A phenylalanine sits amid a patch of hydrophobic side chains on the strands of the target, a ZPR1-type zinc finger domain protein from Syntrophoarchaeum. Loops bearing acidic residues border the patch.

Target sequence: MSENIDPGESPLSLRQPCPICGSEMEVTFTPITIPYFGDAISVRSTCECGYRHSDVMIVSDSKASKFELEISSCEDLSIRVIRSTTGRIEIPELGIEIKPGPAAESFISNVEGVLSRIQEVLRMTRDWAVKEGDDERLAEIDRVSGMIEEVKKGKLPVTLIIEDRLGNSAILSEKAKKWEMEEDL

Starting binder, a 68-residue minibinder: NERFEQLKKFFSEFFKRRGYDLSEAYEDKDGLLALKWKRSDGRKAPFEVYLKDGIIFYKLLFFDKKIQ

Co-folded model of the target and the binder:
């Protein structure tokens, strides 16, 4: 018997070789609805070797966009952030820029999750500075890491900026300023 | 190719609900399988799907859109 109400779109799971170990791993494509953007496909891969990959392919009609959010309190850490692979993230007060690109991570998270991703990069960079004996770089990394901890405590205001030439990134808060513009080639 | 047919069916159903029809489905001489969708007014879907050597690729396309 056909139904008037469709329970939703079913995922598709397929197998492909893992880029790390070569074993067959499952790749799942899931239709989802993202607040602000509407319809998208979530892509998720997991392999028994520990490799994980996720991506979001958005269908919405979007112009290039920029969002700017002042992070000034602990409550701001929960503000939703969507970043696609074309999203450029910047926190000027910290001298931080995360460039877009084919290797860039796509995610649906929040301000705290963005800061944590930056902290992980700083930790890895610190390990390299220790190995090279680069004390000046090590001191700079430790200073920025300390500033991020103060931001997380609501004690240091900073500005989170996300720009996306395809308009597939956003900061979901009335506190955020938004601009739309024609994409230049 | 069974995976190609599964991809074609899944994404064509996804895109059909959103106003896009399958516009190209082909295999080139190097074994690359390609799927592309567009609207009746000619606007391309925002991504295309490819399959080669068991590996799935997708390509994002730039196109002019209204946001309000």
């Amino acid at each position: 018997m056909s139904e008037n109400i469709d329970p939703g779109e079913s995922p598709l799971s397929l197998r492909q070789p893992c880029p790390i170990c070569g074993s067959e791993m499952e790749v799942t494509f899931t239709p989802i609805t993202i607040p602000y953007f509407g319809d998208a496909i979530s892509v998720r891969s997991t392999c028994e070797c520990g490799y994980r990959h996720s991506d979001v392919m958005i269908v919405s009609d979007s112009k290039a966009s920029k969002f700017e959010l002042e992070i000034s309190s602990c409550e701001d850490l929960s503000i939703r952030v969507i970043r696609s692979t074309t999203g450029r993230i910047e926190i000027p007060e910290l001298g931080i820029e995360i460039k877009p690109g084919p290797a860039a991570e796509s995610f649906i998270s929040n301000v705290e999750g963005v800061l944590s991703r930056i902290q992980e990069v700083l930790r890895m960079t610190r390990d390299w500075a220790v190995k090279e004996g680069d004390d000046e770089r090590l001191a700079e990394i430790d200073r920025v890491s300390g500033m991020i901890e103060e931001v997380k405590k609501g004690k240091l205001p900073v500005t989170l900026i996300i720009e996306d030439r395809l308009g597939n990134s956003a900061i979901l808060s009335e506190k955020a300023k938004k601009w739309e513009m024609e994409e230049d080639l | 190719n069974e995976r190609f047919e599964q991809l074609k069916k899944f994404f064509s159903e996804f895109f059909k609900r959103r106003g896009y029809d399958l516009s190209e489905a082909y295999e080139d001489k190097d074994g690359l399988l390609a799927l592309k969708w567009k609207r009746s007014d000619g606007r391309k879907a925002p991504f295309e799907v490819y399959l080669k050597d068991g590996i799935i690729f997708y390509k994002l396309l730039f196109f002019d859109k209204k946001i309000q």

The binder's first helix lays Phe10, Phe11 and Phe14 across the target's Phe29, Pro31 and Ile41, while its fourth strand contributes Ile56 and Tyr58. All structures and effects described here come from computation and interface scoring, with no experimental measurement. Mutations are always in the binder, and each mutant is built on and compared with the current lead, initially the starting design.

## Mutant 1: around the helix end

Phe15 to Glu, Arg17 to Tyr, Tyr20 to Leu and Gln68 to Leu together make a mutant predicted to bind far more weakly. Tyr17 cannot keep the arginine's salt bridges to the target's Asp6 and Glu9, and Glu15 loses a faint contact with target Val59. Leu20 does settle against that valine, but the pose shifts.

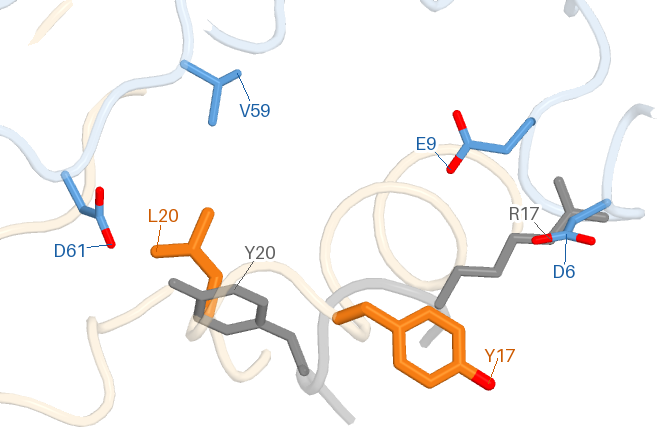
Arg17 to Tyr and Tyr20 to Leu near target Asp6, Glu9, Val59 and Asp61, with old side chains gray, new ones orange and target residues blue. Throughout, dashed lines are the polar contacts of just the one model drawn; some don't hold up in repeat predictions, and the text doesn't count them.

## Mutant 2: positions 10 and 20

With Phe10 to Arg and Tyr20 to Asp, computed binding goes down sharply, and no reliable pose emerges. Phe10 had rested among the target's Pro11, Leu12, Phe29, Pro31 and Ile41, surroundings that probably suit a charge poorly.

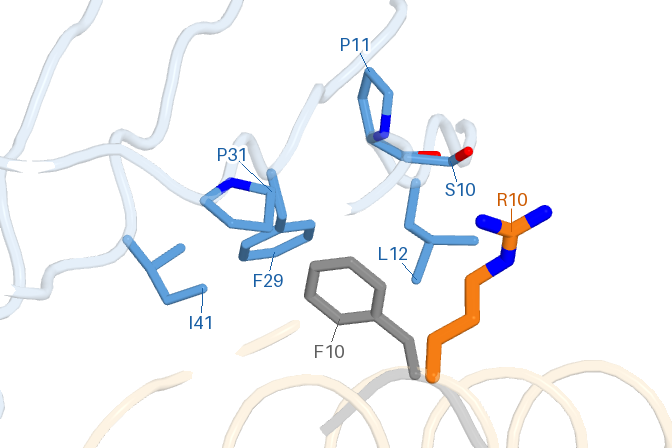
Phe10 to Arg, laid onto the earlier pose, with target Leu12, Phe29, Pro31 and Ile41.

## Mutant 3: positions 17, 54 and 68

Arg17 to Lys, Gly54 to Asn and Gln68 to Arg leave the score essentially unchanged, and the current lead stands. Lys17 retains the salt bridge to target Glu9 and hydrogen-bonds to the backbone of target Gly8, suggesting that either positive residue can serve.

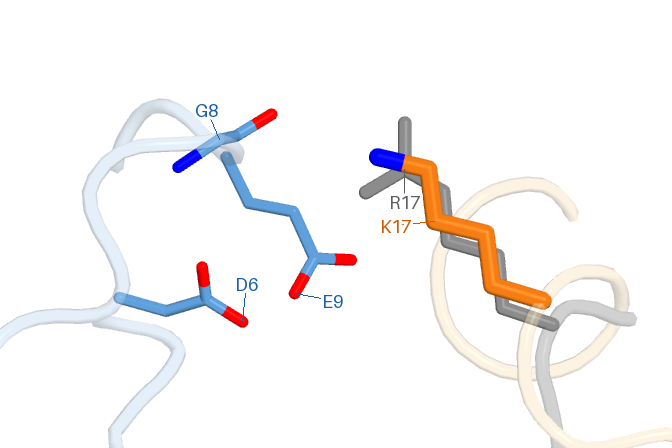
Arg17 to Lys beside target Asp6, Gly8 and Glu9.

## Mutant 4: helix, loop and strands

The combination of Arg17 to Tyr, Pro46 to Ile, Ile56 to Phe and Lys65 to Ser is inferior by the score. Phe56 keeps its backbone hydrogen bond to target Gln16 and newly reaches Val27. However, the pose moves, position 17 loses its salt bridges, position 46 leaves target Val59, and Tyr58 no longer bonds to target Asp55.

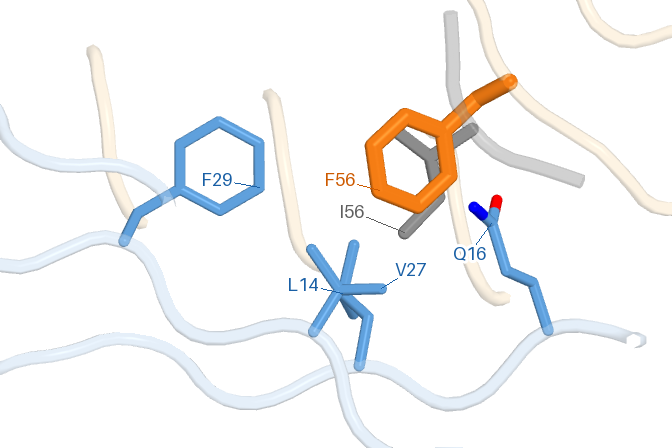
Ile56 to Phe with target Leu14, Gln16, Val27 and Phe29.

## Mutant 5: positions 3, 11, 14 and 55

Arg3 to Pro, Phe11 to Leu, Phe14 to Ala and Ile55 to Ser are jointly expected to hurt severely. The binder cannot be placed with confidence. The two rings had covered the target's Phe29, Pro31, Ile41 and Met57, and smaller side chains plausibly leave that surface underfilled.

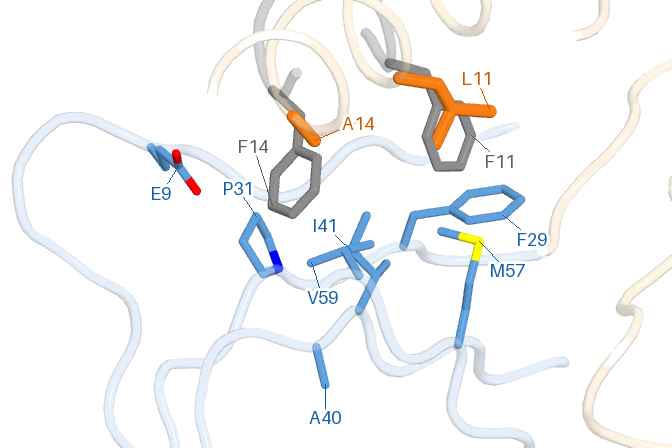
Phe14 to Ala and Phe11 to Leu over target Phe29, Pro31, Ile41 and Met57.

## Mutant 6: positions 14 and 64

After Phe14 to Lys and Asp64 to Asn, predicted binding is much weaker. Lys14 still lies along target Pro31 and Ile41 and bonds to the Gly8 backbone, but gives up Ala40 and Val59 as the pose shifts. A flexible, charged chain seems a poor substitute for the ring.

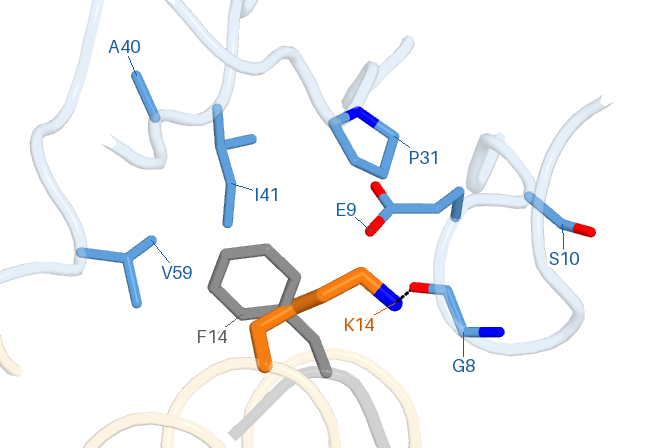
Phe14 to Lys with target Gly8, Pro31, Ala40, Ile41 and Val59.

## Mutant 7: two strand positions

Computed binding goes down with Phe47 to Asn and Ile56 to Ser. Phe47 had touched target Met57, and Ile56 target Leu14, Gln16 and Phe29. Neither polar replacement holds a steady contact, and the binder adopts a different pose, so these hydrophobic residues may help locate it.

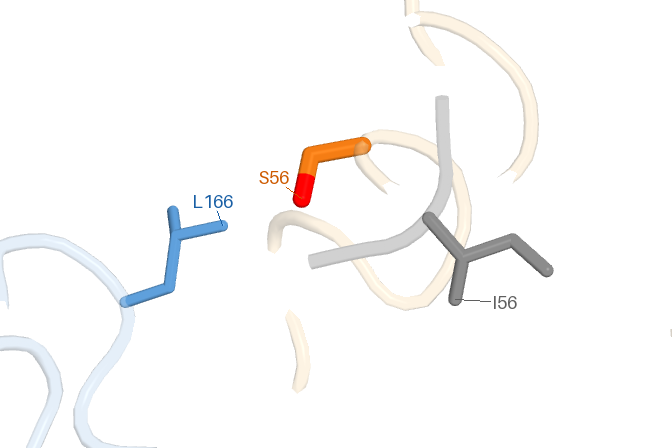
Ile56 to Ser, with the old binder laid onto the new pose and target Leu166 drawn.

## Mutant 8: positions 3, 49, 54 and 67

Arg3 to Lys, Val49 to Ile, Gly54 to Asn and Ile67 to Val yield a mutant predicted to bind more tightly, which becomes the current lead. Lys3 preserves the hydrogen bond to the backbone of target Arg15 and also leans on Leu14. Asn54 grazes target Glu24, while positions 49 and 67 make no lasting contact. No mutation can be credited alone.

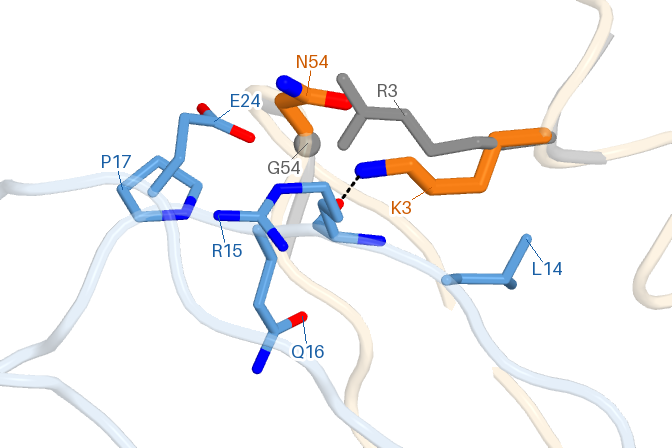
Arg3 to Lys and Gly54 to Asn near target Leu14, Arg15, Pro17 and Glu24.

## Mutant 9: two loop positions

Tyr20 to Trp with Leu61 to Gly is superior by the score, and both are carried forward. Where tyrosine only brushed target Val59, the broader indole rests against Asp61, and binder Phe15 and Phe47 now meet Val59. Fuller coverage of this loop may explain the gain, since position 61 remains marginal to the interface.

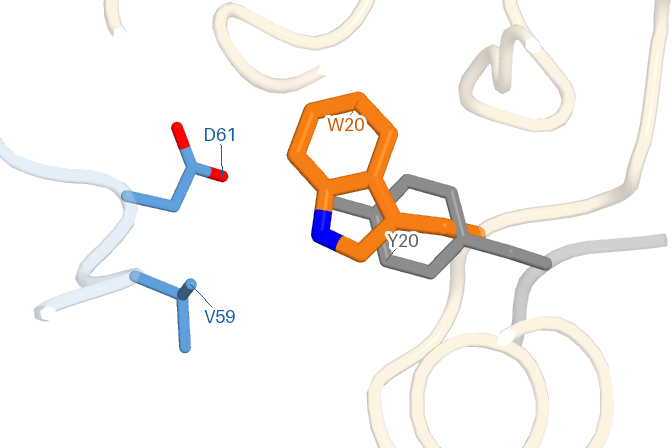
Tyr20 to Trp beside target Val59 and Asp61.

## Mutant 10: positions 3 and 18

Lys3 to Phe and Arg18 to Lys are together expected to hurt. Phe3 stays on target Leu14 but loses the bond to the Arg15 backbone. Arg18 had formed salt bridges with target Asp6, Glu9 and Asp39, whereas lysine only bonds to the Asp39 backbone, perhaps because it lacks arginine's reach.

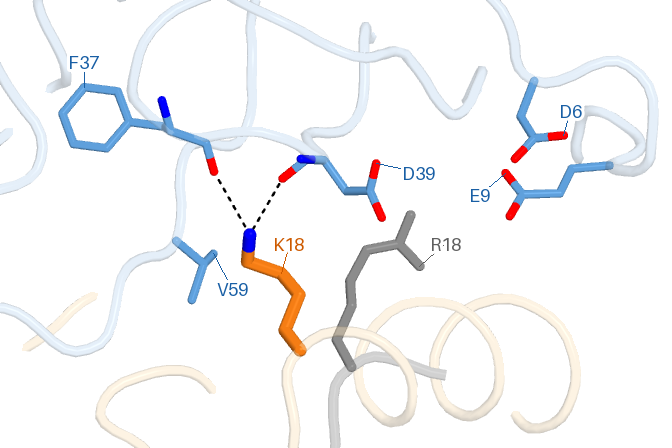
Arg18 to Lys with target Asp6, Glu9 and Asp39.

## Mutant 11: positions 60 and 63

Computed binding goes up with Leu60 to Ile and Phe63 to Tyr, and this mutant takes over as the current lead. Ile60 trades firm contact with target Leu166 for light, scattered ones. Tyr63 occupies much the same place as phenylalanine, against target Thr86 and Pro100 to Pro102. These contacts do not explain the improvement.

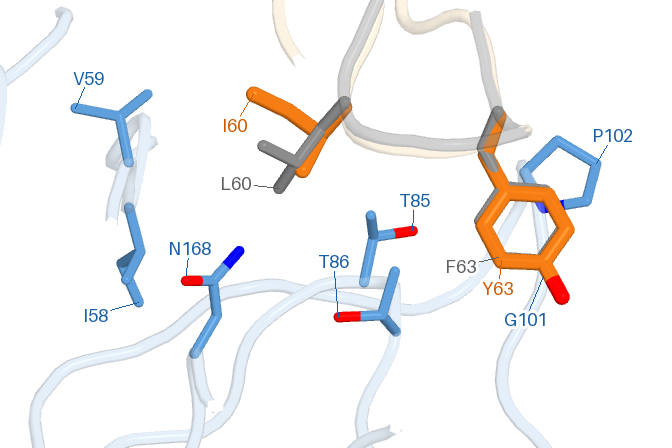
Phe63 to Tyr and Leu60 to Ile near target Ile58, Val59, Thr86 and Pro102.

## Mutant 12: positions 18 and 60

The mutant bearing Arg18 to His and Ile60 to Trp is far inferior by the score. His18 hydrogen-bonds to target Asp39, but the salt bridges at this position vanish. Trp60 gains contacts with target Met57 and Ile58, yet binder Phe47 loses target Val59. Lost charge and added bulk are both possible causes.

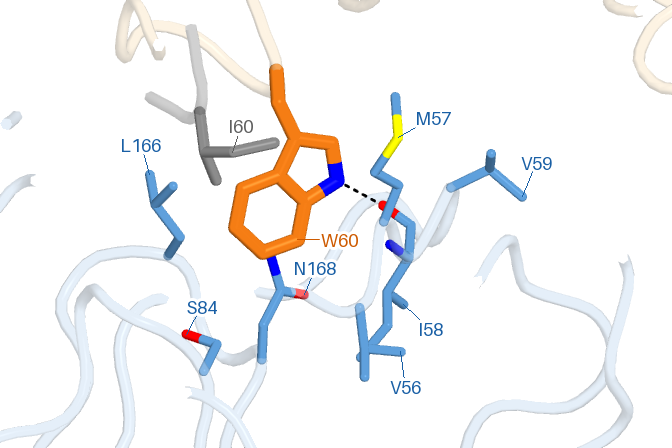
Ile60 to Trp with target Met57, Ile58, Val59 and Leu166.

## Mutant 13: positions 6, 40 and 62

With Gln6 to Lys, Ser40 to Pro and Phe62 to Glu, the binder is predicted to bind more tightly, and all three enter the current lead. Lys6 extends the glutamine's contact with target Leu14 to Leu12, presumably through its long aliphatic stem. Pro40 has no steady contact, and Glu62 only skims target Arg165, against which the ring had rested.

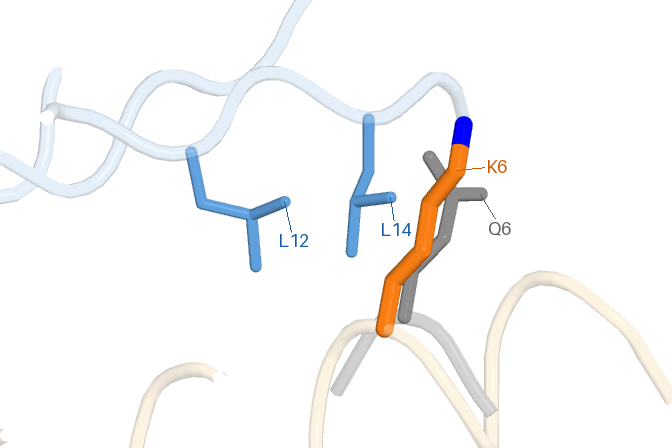
Gln6 to Lys against target Leu12 and Leu14.

## Mutant 14: positions 20, 43 and 64

Trp20 to Asp, Arg43 to Leu and Asp64 to Ala send computed binding steeply down. Positions 43 and 64 have little contact before or after, which points toward position 20. Aspartate abandons the target's Val59 and Asp61, and may be repelled by the latter.

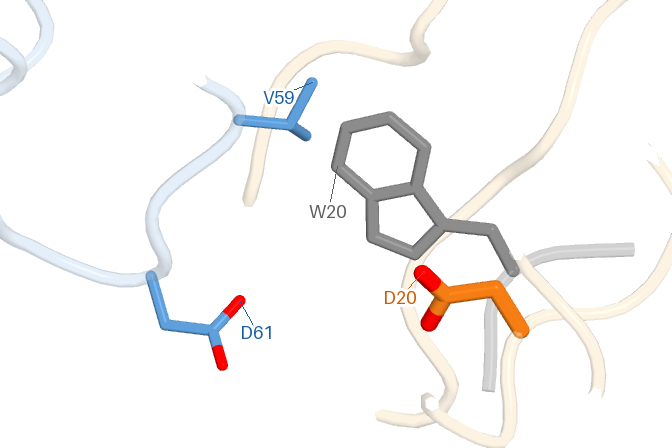
Trp20 to Asp near target Val59 and Asp61.

## Mutant 15: positions 20, 21 and 68

Weaker binding is predicted for Trp20 to Tyr, Asp21 to Asn and Gln68 to Arg. Tyr20 hydrogen-bonds to target Asp61 but no longer covers Val59, and Asn21 has no steady partner. Arg68 adds backbone bonds to target Ser45 and His53, which apparently do not make up for the lost packing.

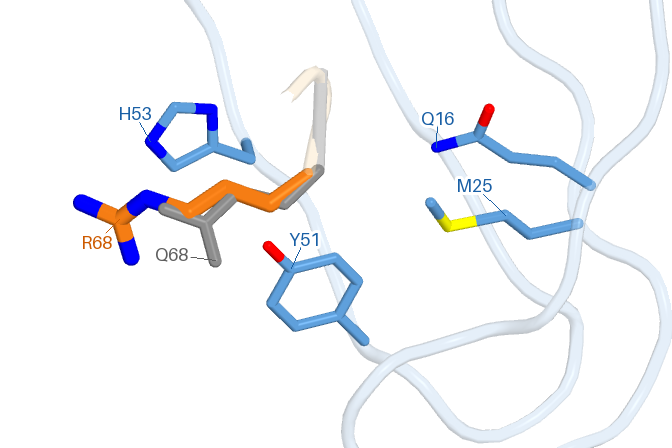
Gln68 to Arg near target Tyr51 and His53.

## Mutant 16: positions 3, 7, 43 and 58

Lys3 to Asp, Leu7 to Val, Arg43 to Leu and Tyr58 to Ala are expected to hurt greatly as a group. Asp3 loses the bond to target Arg15, Val7 moves from target Leu14 to Leu12, and Ala58 forfeits target Asp55 and Met57. The pose shifts, and Leu43's new contact with target Ser62 seems little compensation.

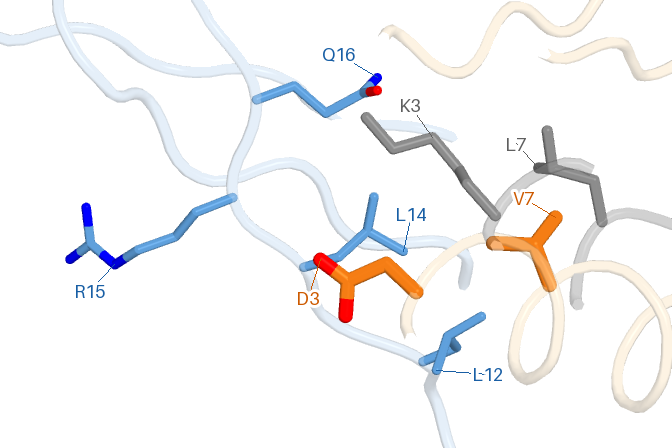
Lys3 to Asp and Leu7 to Val with target Leu12, Leu14 and Arg15.

## What the target favors

The best design is mutant 13, which also carries the mutations of mutants 8, 9 and 11. It is far superior to the start by the score, and its interface is confidently predicted.

Final sequence: NEKFEKLKKFFSEFFKRRGWDLSEAYEDKDGLLALKWKRPDGRKAPFEIYLKDNIIFYKIGEYDKKVQ

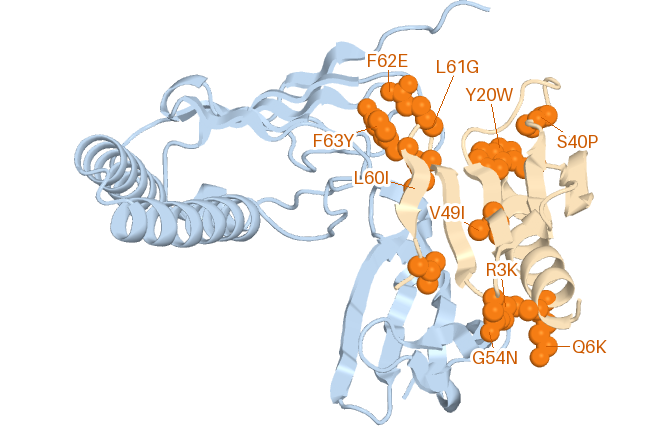
The final complex, with the target pale blue, the binder pale orange and side chains differing from the start as orange spheres.

Because mutations came in groups, preferences at single positions remain inferences. The predictions favor aromatic rings at binder positions 10, 11 and 14 over the target's Phe29, Pro31 and Ile41, supported by Phe47, Ile56 and Tyr58, the last bonding to target Asp55. They favor lysines at 3 and 6 and leucine at 7 along target Leu14, a positive residue at 17 and arginine at 18 near the acidic edge, and tryptophan at 20 against target Val59 and Asp61. Isoleucine at 60 and tyrosine at 63 suit the neighboring target loops.

The predictions disfavor charged or small replacements in the hydrophobic center, aspartate at 20, loss of positive charge at 3, 17 or 18, and possibly extra bulk at 56 or 60.